Side-chain changes in a minibinder against a Glomeromycetes thiamine-binding protein domain

The chemical problem at this site was its mixed surface. The target, a thiamine-binding protein domain-containing protein from Glomeromycetes, presented a helix and a neighbouring strand, where hydrophobic side chains lay among charged residues and exposed backbone groups. A binder had to cover the greasy parts without leaving polar groups cut off from both water and a hydrogen-bonding partner. All structures and binding outcomes here were computed, not measured.

Target sequence: MSGTTQNCHVLADFSIIPMGAGTNTTKYIVECQKVLLDSGLNFNLHANGTNLEGNYDQVMCAVRKCIDKMHEMGAPRCDTNIRLNTRTDKSVTMQDSIRVVTDKIAAETNANV

Starting design, a helical minibinder of 65 residues: SMQQEEEQAVAKAVRRARAEGMSEEDIARLAQEFRELFQRYSHRPARQIRQIAELIYQEELEAVQ

Here is the predicted structure of the unmutated complex.
């Protein structure tokens, strides 16, 4: 039985730091991004982590698979940070949020005409 | 097209790698890795594939240096 968030759209921002596996973390990030490509979920790599969206179970499963991948690659410990944005009153995607900002910029630019 | 994206990404990576002094063997391996990436994920947005490709390039360059 699921709680109220099972079908809720979730926007996540997460990062995983592999520990005890040397100093080159880029190869771990590459493999995690491939996990996210395989998930089919919408995501976006940014400077401090990765935005990921879907329903709650999909998002958390994808993050777990990324952690699993890092352990498979030899990191004995991972420090994971996850920030979740959930809401039950509206459905908002990353694209919708970006579009709102771009629409506001366009309106401000056109105000000088 | 994704085929055009793949070709452009491979050509760019080969040019950059050669300019940095990477061996032809390593360049060929990098090019093949890029082709496999773009082909395997041809159903995903090209931007996401290109971001991963850039990370792969930087990792391979650091490994050779």
């Amino acid at each position: 039985m699921s709680g109220t968030t099972q079908n809720c759209h979730v926007l996540a921002d997460f990062s995983i730091i592999p520990m005890g596996a040397g100093t080159n973390t880029t190869k771990y990030i590459v493999e995690c991004q491939k996990v996210l490509l395989d998930s089919g979920l919408n995501f976006n790599l940014h400077a401090n982590g990765t935005n990921l969206e879907g329903n709650y179970d999909q998002v958390m499963c994808a993050v777990r698979k990324c952690i699993d991948k890092m352990h498979e690659m030899g990191a004995p410990r991972c420090d994971t940070n996850i920030r979740l944005n959930t809401r039950t009153d509206k459905s908002v995607t990353m694209q919708d949020s970006i579009r709102v900002v771009t629409d506001k910029i366009a309106a401000e630019t056109n105000a000088n005409v | 097209s994704m085929q055009q994206e793949e070709e452009q990404a491979v050509a760019k990576a080969v040019r950059r790698a050669r300019a940095e002094g990477m061996s032809e063997e390593d360049i060929a391996r990098l090019a093949q890795e890029f082709r496999e990436l773009f082909q395997r994920y041809s159903h995903r947005p090209a931007r996401q594939i290109r971001q991963i490709a850039e990370l792969i390039y930087q990792e391979e360059l650091e490994a050779v240096q």

Each mutant was made from the best design so far and compared with it.

1. L55Y replaced a leucine in the binder's third helix that rested against target T26, V30 and L45. Predicted binding went down sharply, and the change was dropped. The mutant could not be placed reliably on the target, so there were no new contacts to inspect. A reasonable inference was that the long, rigid tyrosine, with its polar tip, fitted poorly where leucine had sat.

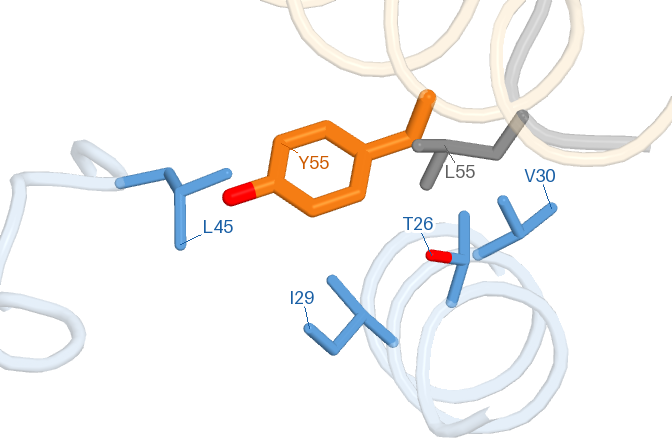
L55Y beside target T26, I29, V30 and L45, with the old side chain in gray, the new one in orange and target residues in blue. Each close-up shows one of several predicted models, with close polar atoms joined by dashes; the text follows the consensus of the predictions, so the two can differ.

2. Y41F removed the hydroxyl from a binder loop tyrosine that lay against target K34, L37 and D38 and hydrogen-bonded to D38. Given this change, modelled binding stayed about level, so tyrosine was kept. Phenylalanine covered the same residues without the hydrogen bond. This suggested that the ring did most of the work, as often happens when water can readily replace a hydrogen-bonding partner.

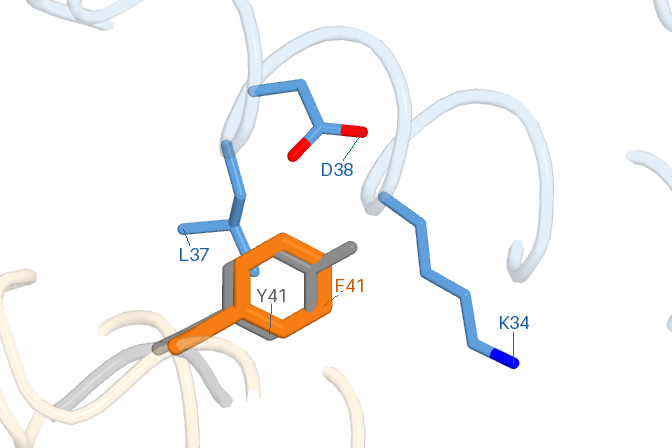
Y41F with target K34, L37 and D38.

3. L55Q and E59Q put two glutamines into the third helix. Binder L55 had touched target T26, V30 and L45, while binder E59 had leaned on target T26 and K27 and hydrogen-bonded to N24. The pair was predicted to weaken binding greatly and was discarded. No dependable bound structure emerged. Placing a polar amide against valine and leucine was a plausible cause, although the effects of the two changes could not be separated.

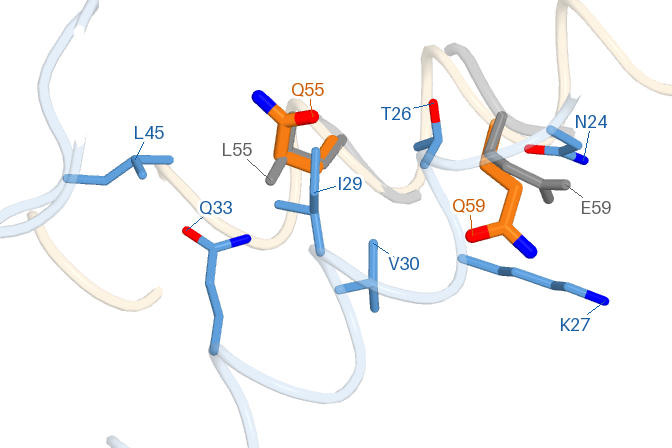
L55Q and E59Q among target N24, T26, K27, V30 and L45.

4. Y41W and I56W introduced tryptophans in place of the loop tyrosine over target K34, L37 and D38 and a third-helix isoleucine that touched target V30. Computed binding went far down, and the starting design remained the best so far. The bound arrangement was too uncertain to interpret. At least one large ring probably disturbed the fit, but this mutant alone could not show which.

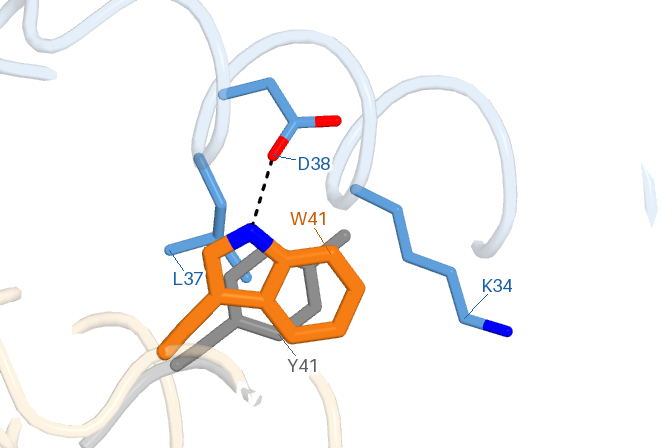
The Y41W change of this pair, near target K34, L37 and D38.

5. Q51L changed a third-helix glutamine that hydrogen-bonded to the backbone of target L45, in the strand. Predicted binding held roughly level, and the change was not carried forward. The new leucine gave up the hydrogen bond and settled against target L45, while binder L55 lost its own contact with that residue. The gain and the losses appeared to cancel.

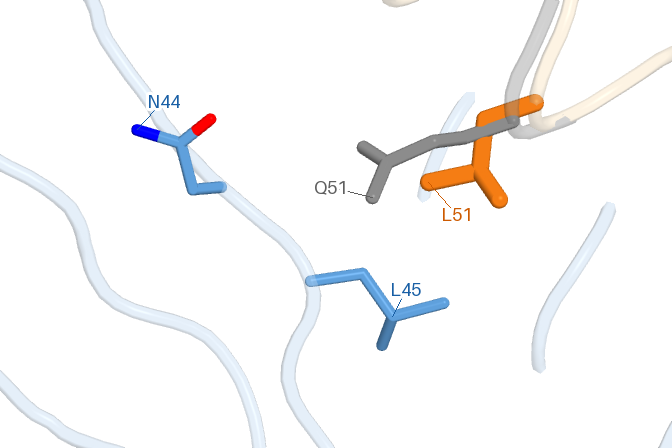
Q51L next to target N44 and L45.

6. Y41W, this time alone, replaced the loop tyrosine that covered target K34, L37 and D38 and hydrogen-bonded to D38. It was predicted to strengthen binding, and this mutant became the best design so far. Tryptophan touched the same residues and also donated a hydrogen bond to D38. Since the partners were unchanged, they did not explain the gain, though the broader indole may have covered the leucine and the lysine's carbon chain more fully. The result also pointed to I56W, alone or in combination, as the trouble in mutant 4.

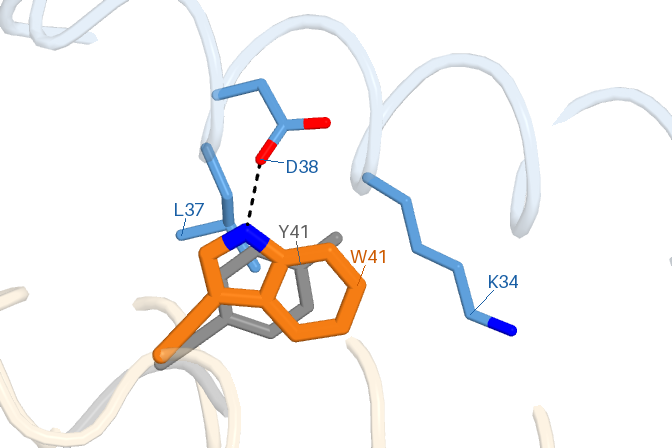
Y41W against target K34, L37 and D38.

7. R40K swapped one positive residue for another in the binder's second helix, where arginine formed a salt bridge with target D38. Computed binding stayed put, and arginine was retained. The lysine made no lasting contact with the target. Apparently the salt bridge was worth little, perhaps because water screened it or because target D38 already had a partner in binder W41.

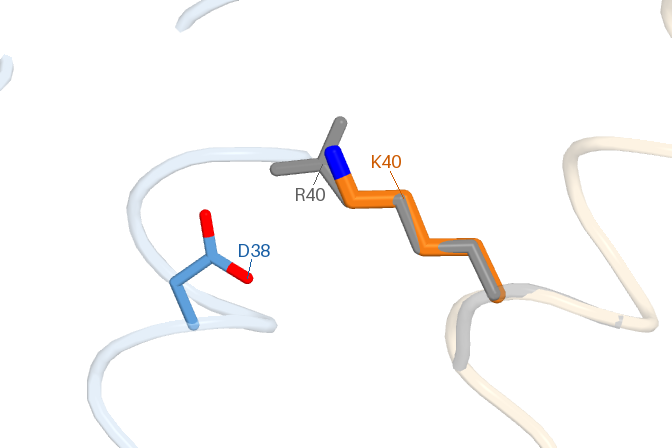
R40K and target D38.

8. R44V and Q48H came together. Binder R44, in the loop, had lain against target L37 and G40 and hydrogen-bonded to the backbone of L37, G40 and L41. Binder Q48, in the third helix, had touched target F43 and bonded to its backbone. With both changes, predicted binding dropped steeply, and neither was kept. Histidine preserved both kinds of contact with F43, whereas valine only touched target L37 and made none of the backbone bonds. That made R44V the likelier cause, though it was never tested alone. Arginine can reach and donate to the free carbonyls at the end of a helix, which a short hydrocarbon side chain cannot do.

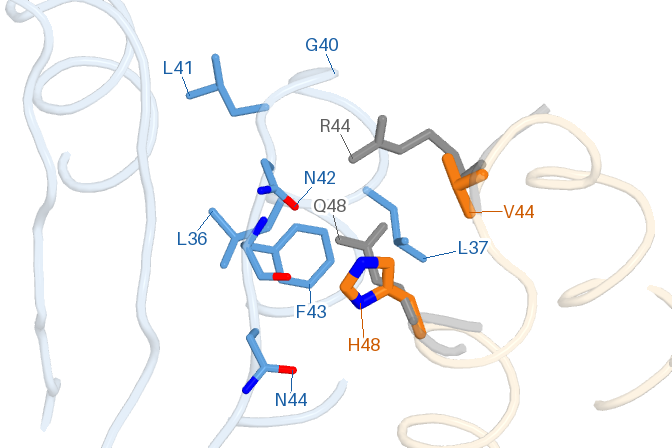
R44V and Q48H with target L37, G40, L41 and F43 and their neighbours.

9. E62Q removed the charge from a third-helix glutamate that had no persistent contact with the target. The change was predicted to leave binding essentially unchanged and was not adopted. Glutamine only grazed target N24, and binder E59 lost its contact with target K27. Position 62 seemed too peripheral for its charge to matter much.

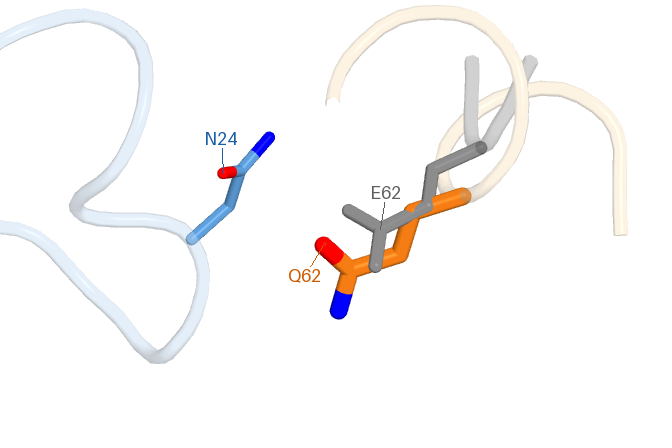
E62Q near target N24.

10. M22F and W41Y changed a binder loop methionine with no stable target contact and put tyrosine back in place of the tryptophan over target K34, L37 and D38. Modelled binding went down, so mutant 6 remained the best design so far. F22 did not engage the target either, and Y41 kept the same partners, including the hydrogen bond to D38. The loss was consistent with undoing the earlier gain from tryptophan, although an indirect effect of M22F could not be excluded.

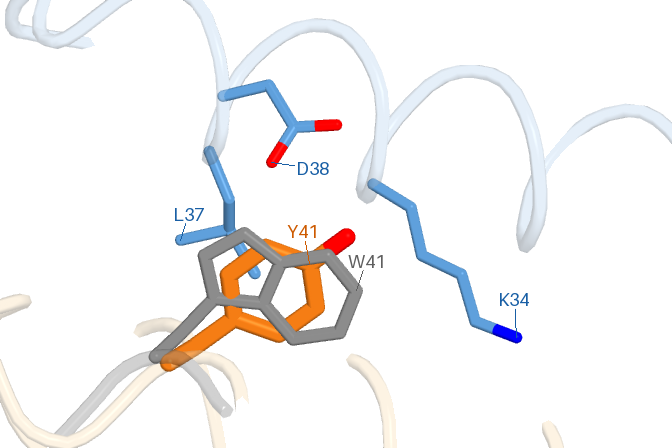
W41Y beside target K34, L37 and D38.

11. E59A shortened a third-helix glutamate that, in the best design so far, rested on target T26 and K27. Predicted binding rose, and the change was carried forward with W41. Alanine still touched both residues, and its backbone hydrogen-bonded to target N24. Elsewhere, binder I49 met target L37, and binder E33 formed a salt bridge with target K34 while approaching the like-charged target E31. Binder R44 lost its bond to the backbone of target G40, and binder L55 lost contact with target V30. Trimming a long, charged side chain may have let the binder settle differently, so no single contact could take the credit.

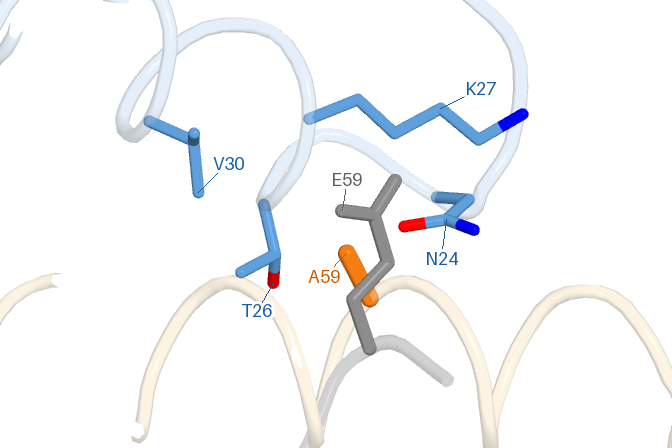
E59A with target N24, T26, K27 and V30.

12. E62W placed a tryptophan near the end of the third helix, where the glutamate now touched target N24. It was predicted to weaken binding and was set aside. The tryptophan reached target T23 as well as N24. Binder R44 regained its bond to target G40, binder L55 again met target V30, and binder E33 was no longer close to target E31. These contacts looked favorable and did not explain the loss.

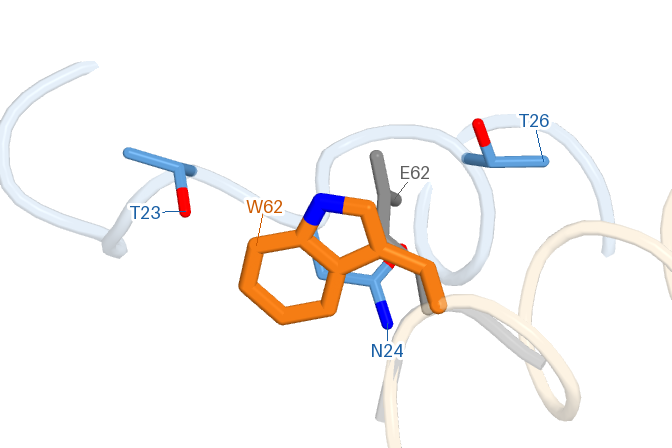
E62W alongside target T23, N24 and T26.

13. L37F and L55M changed two binder leucines. The binder's own L37, in the second helix, had only brushed the target's L37, and binder L55 had rested on target T26 and L45. Computed binding stayed about where it was, and both leucines were kept. F37 lay against target K34 and L37, and M55 against target I29 and L45. Binder I52 picked up target F43, while binder E33 lost both its salt bridge to target K34 and its closeness to target E31. Flexible, nonpolar methionine seemed an acceptable substitute at position 55, though the two changes might have offset each other.

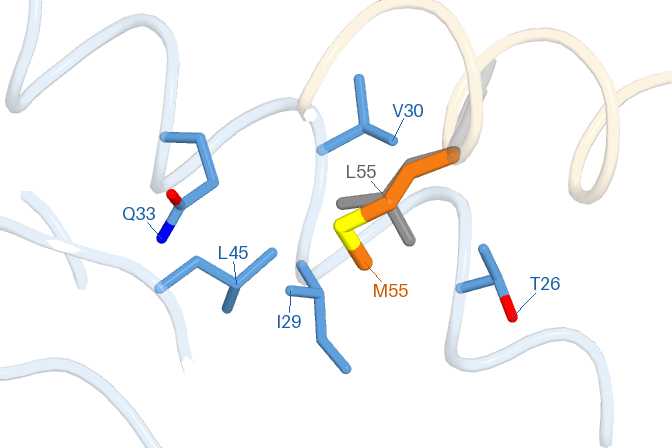
L55M among target T26, I29, V30, Q33 and L45.

14. Q48I and I49L altered adjacent residues in the third helix. Binder Q48 had touched target F43 and hydrogen-bonded to its backbone, and binder I49 had touched target L37. Given the pair, modelled binding rose, and this mutant became the best design so far. I48 stayed against F43 without the hydrogen bond, and L49 stayed against target L37. A better hydrophobic fit, or a lower cost of stripping water from position 48, could have accounted for the gain, but neither change was made alone.

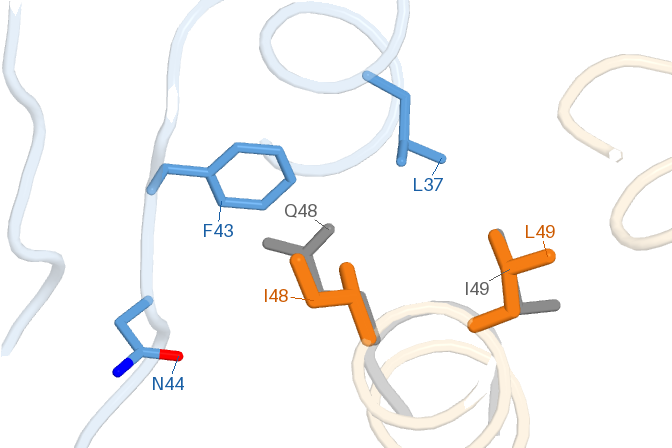
Q48I and I49L with target L37, F43 and N44.

15. I48M exchanged the branched third-helix residue lying on target F43 for a longer, more flexible one. It was predicted to leave binding about the same, so isoleucine stayed. Methionine touched target L37 and N42 as well as F43, and binder R47 gained a hydrogen bond to the backbone of F43. Either nonpolar residue seemed to serve, with methionine's extra reach possibly offset by the cost of holding its flexible chain still.

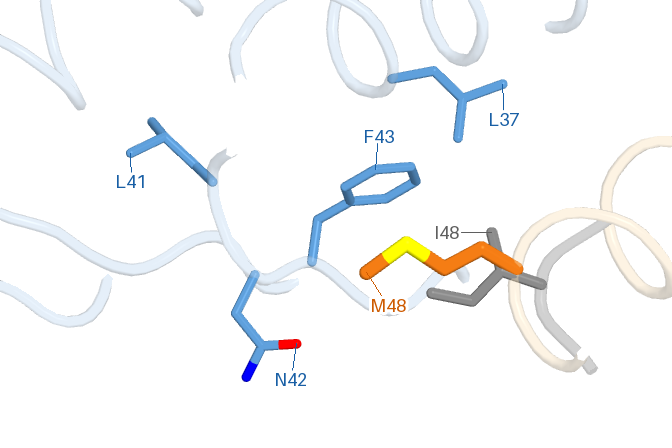
I48M near target L37, L41, N42 and F43.

16. A59S added a hydroxyl to the third-helix alanine that sat against target T26 and K27. Predicted binding hardly moved, and alanine was kept. Serine held on to T26 but no longer touched K27. Taken with E59A, this suggested that being small or uncharged mattered more here than being strictly nonpolar.

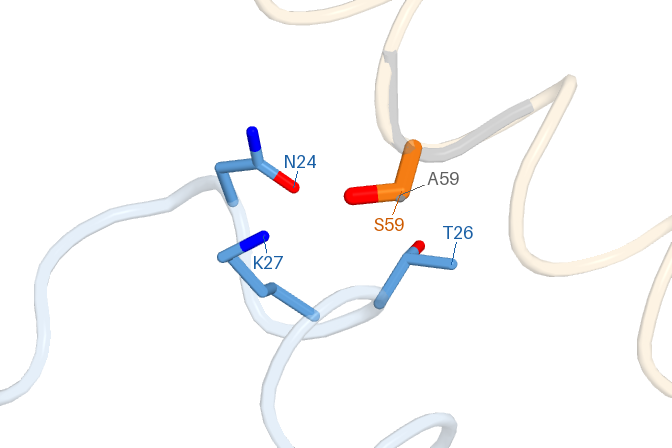
A59S with target N24, T26 and K27, the earlier binder superimposed on the new pose.

The best design overall was mutant 14, which carried Y41W, Q48I, I49L and E59A. It was predicted to bind far better than the starting design, and its interface was modelled with confidence.

Final sequence: SMQQEEEQAVAKAVRRARAEGMSEEDIARLAQEFRELFQRWSHRPARILRQIAELIYQAELEAVQ

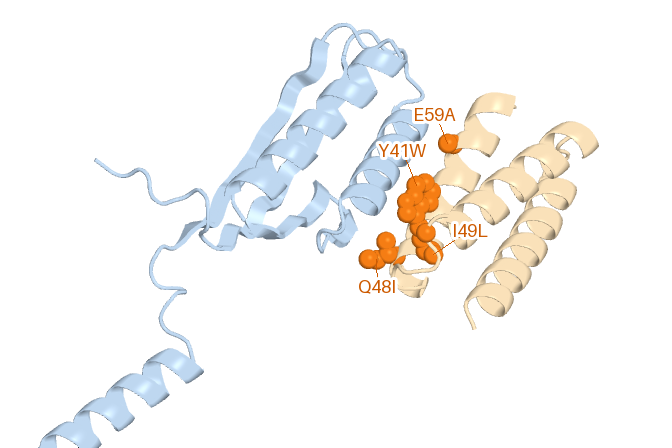
The whole final complex, with the target in pale blue, the binder in pale orange and the side chains that differ from the start as orange spheres.

For this target, the predictions favored a run of medium-sized nonpolar side chains along the binder's third helix. I48 lay on target F43, L49 on target L37, I52 on target Q33, L37 and F43, L55 on target T26, I29, V30 and L45, and I56 on target V30. In the binder's loop, they favored tryptophan at position 41, over target K34, L37 and D38, and probably arginine at 44 to bond with the backbone where the target helix ended. Position 59 did best with a small, neutral residue such as alanine or serine. By contrast, the salt bridge from binder R40 and the hydrogen bonds from binder Q48 and Q51 to the target backbone could be given up without a predicted loss.

The predictions argued against tyrosine at binder position 55 and tryptophan at 62. Less directly, because the evidence came from paired changes, they also argued against glutamine at 55, tryptophan at 56 and valine at 44. Overall, they favored matching each side chain's size and polarity to its own patch of the target over simply touching more residues.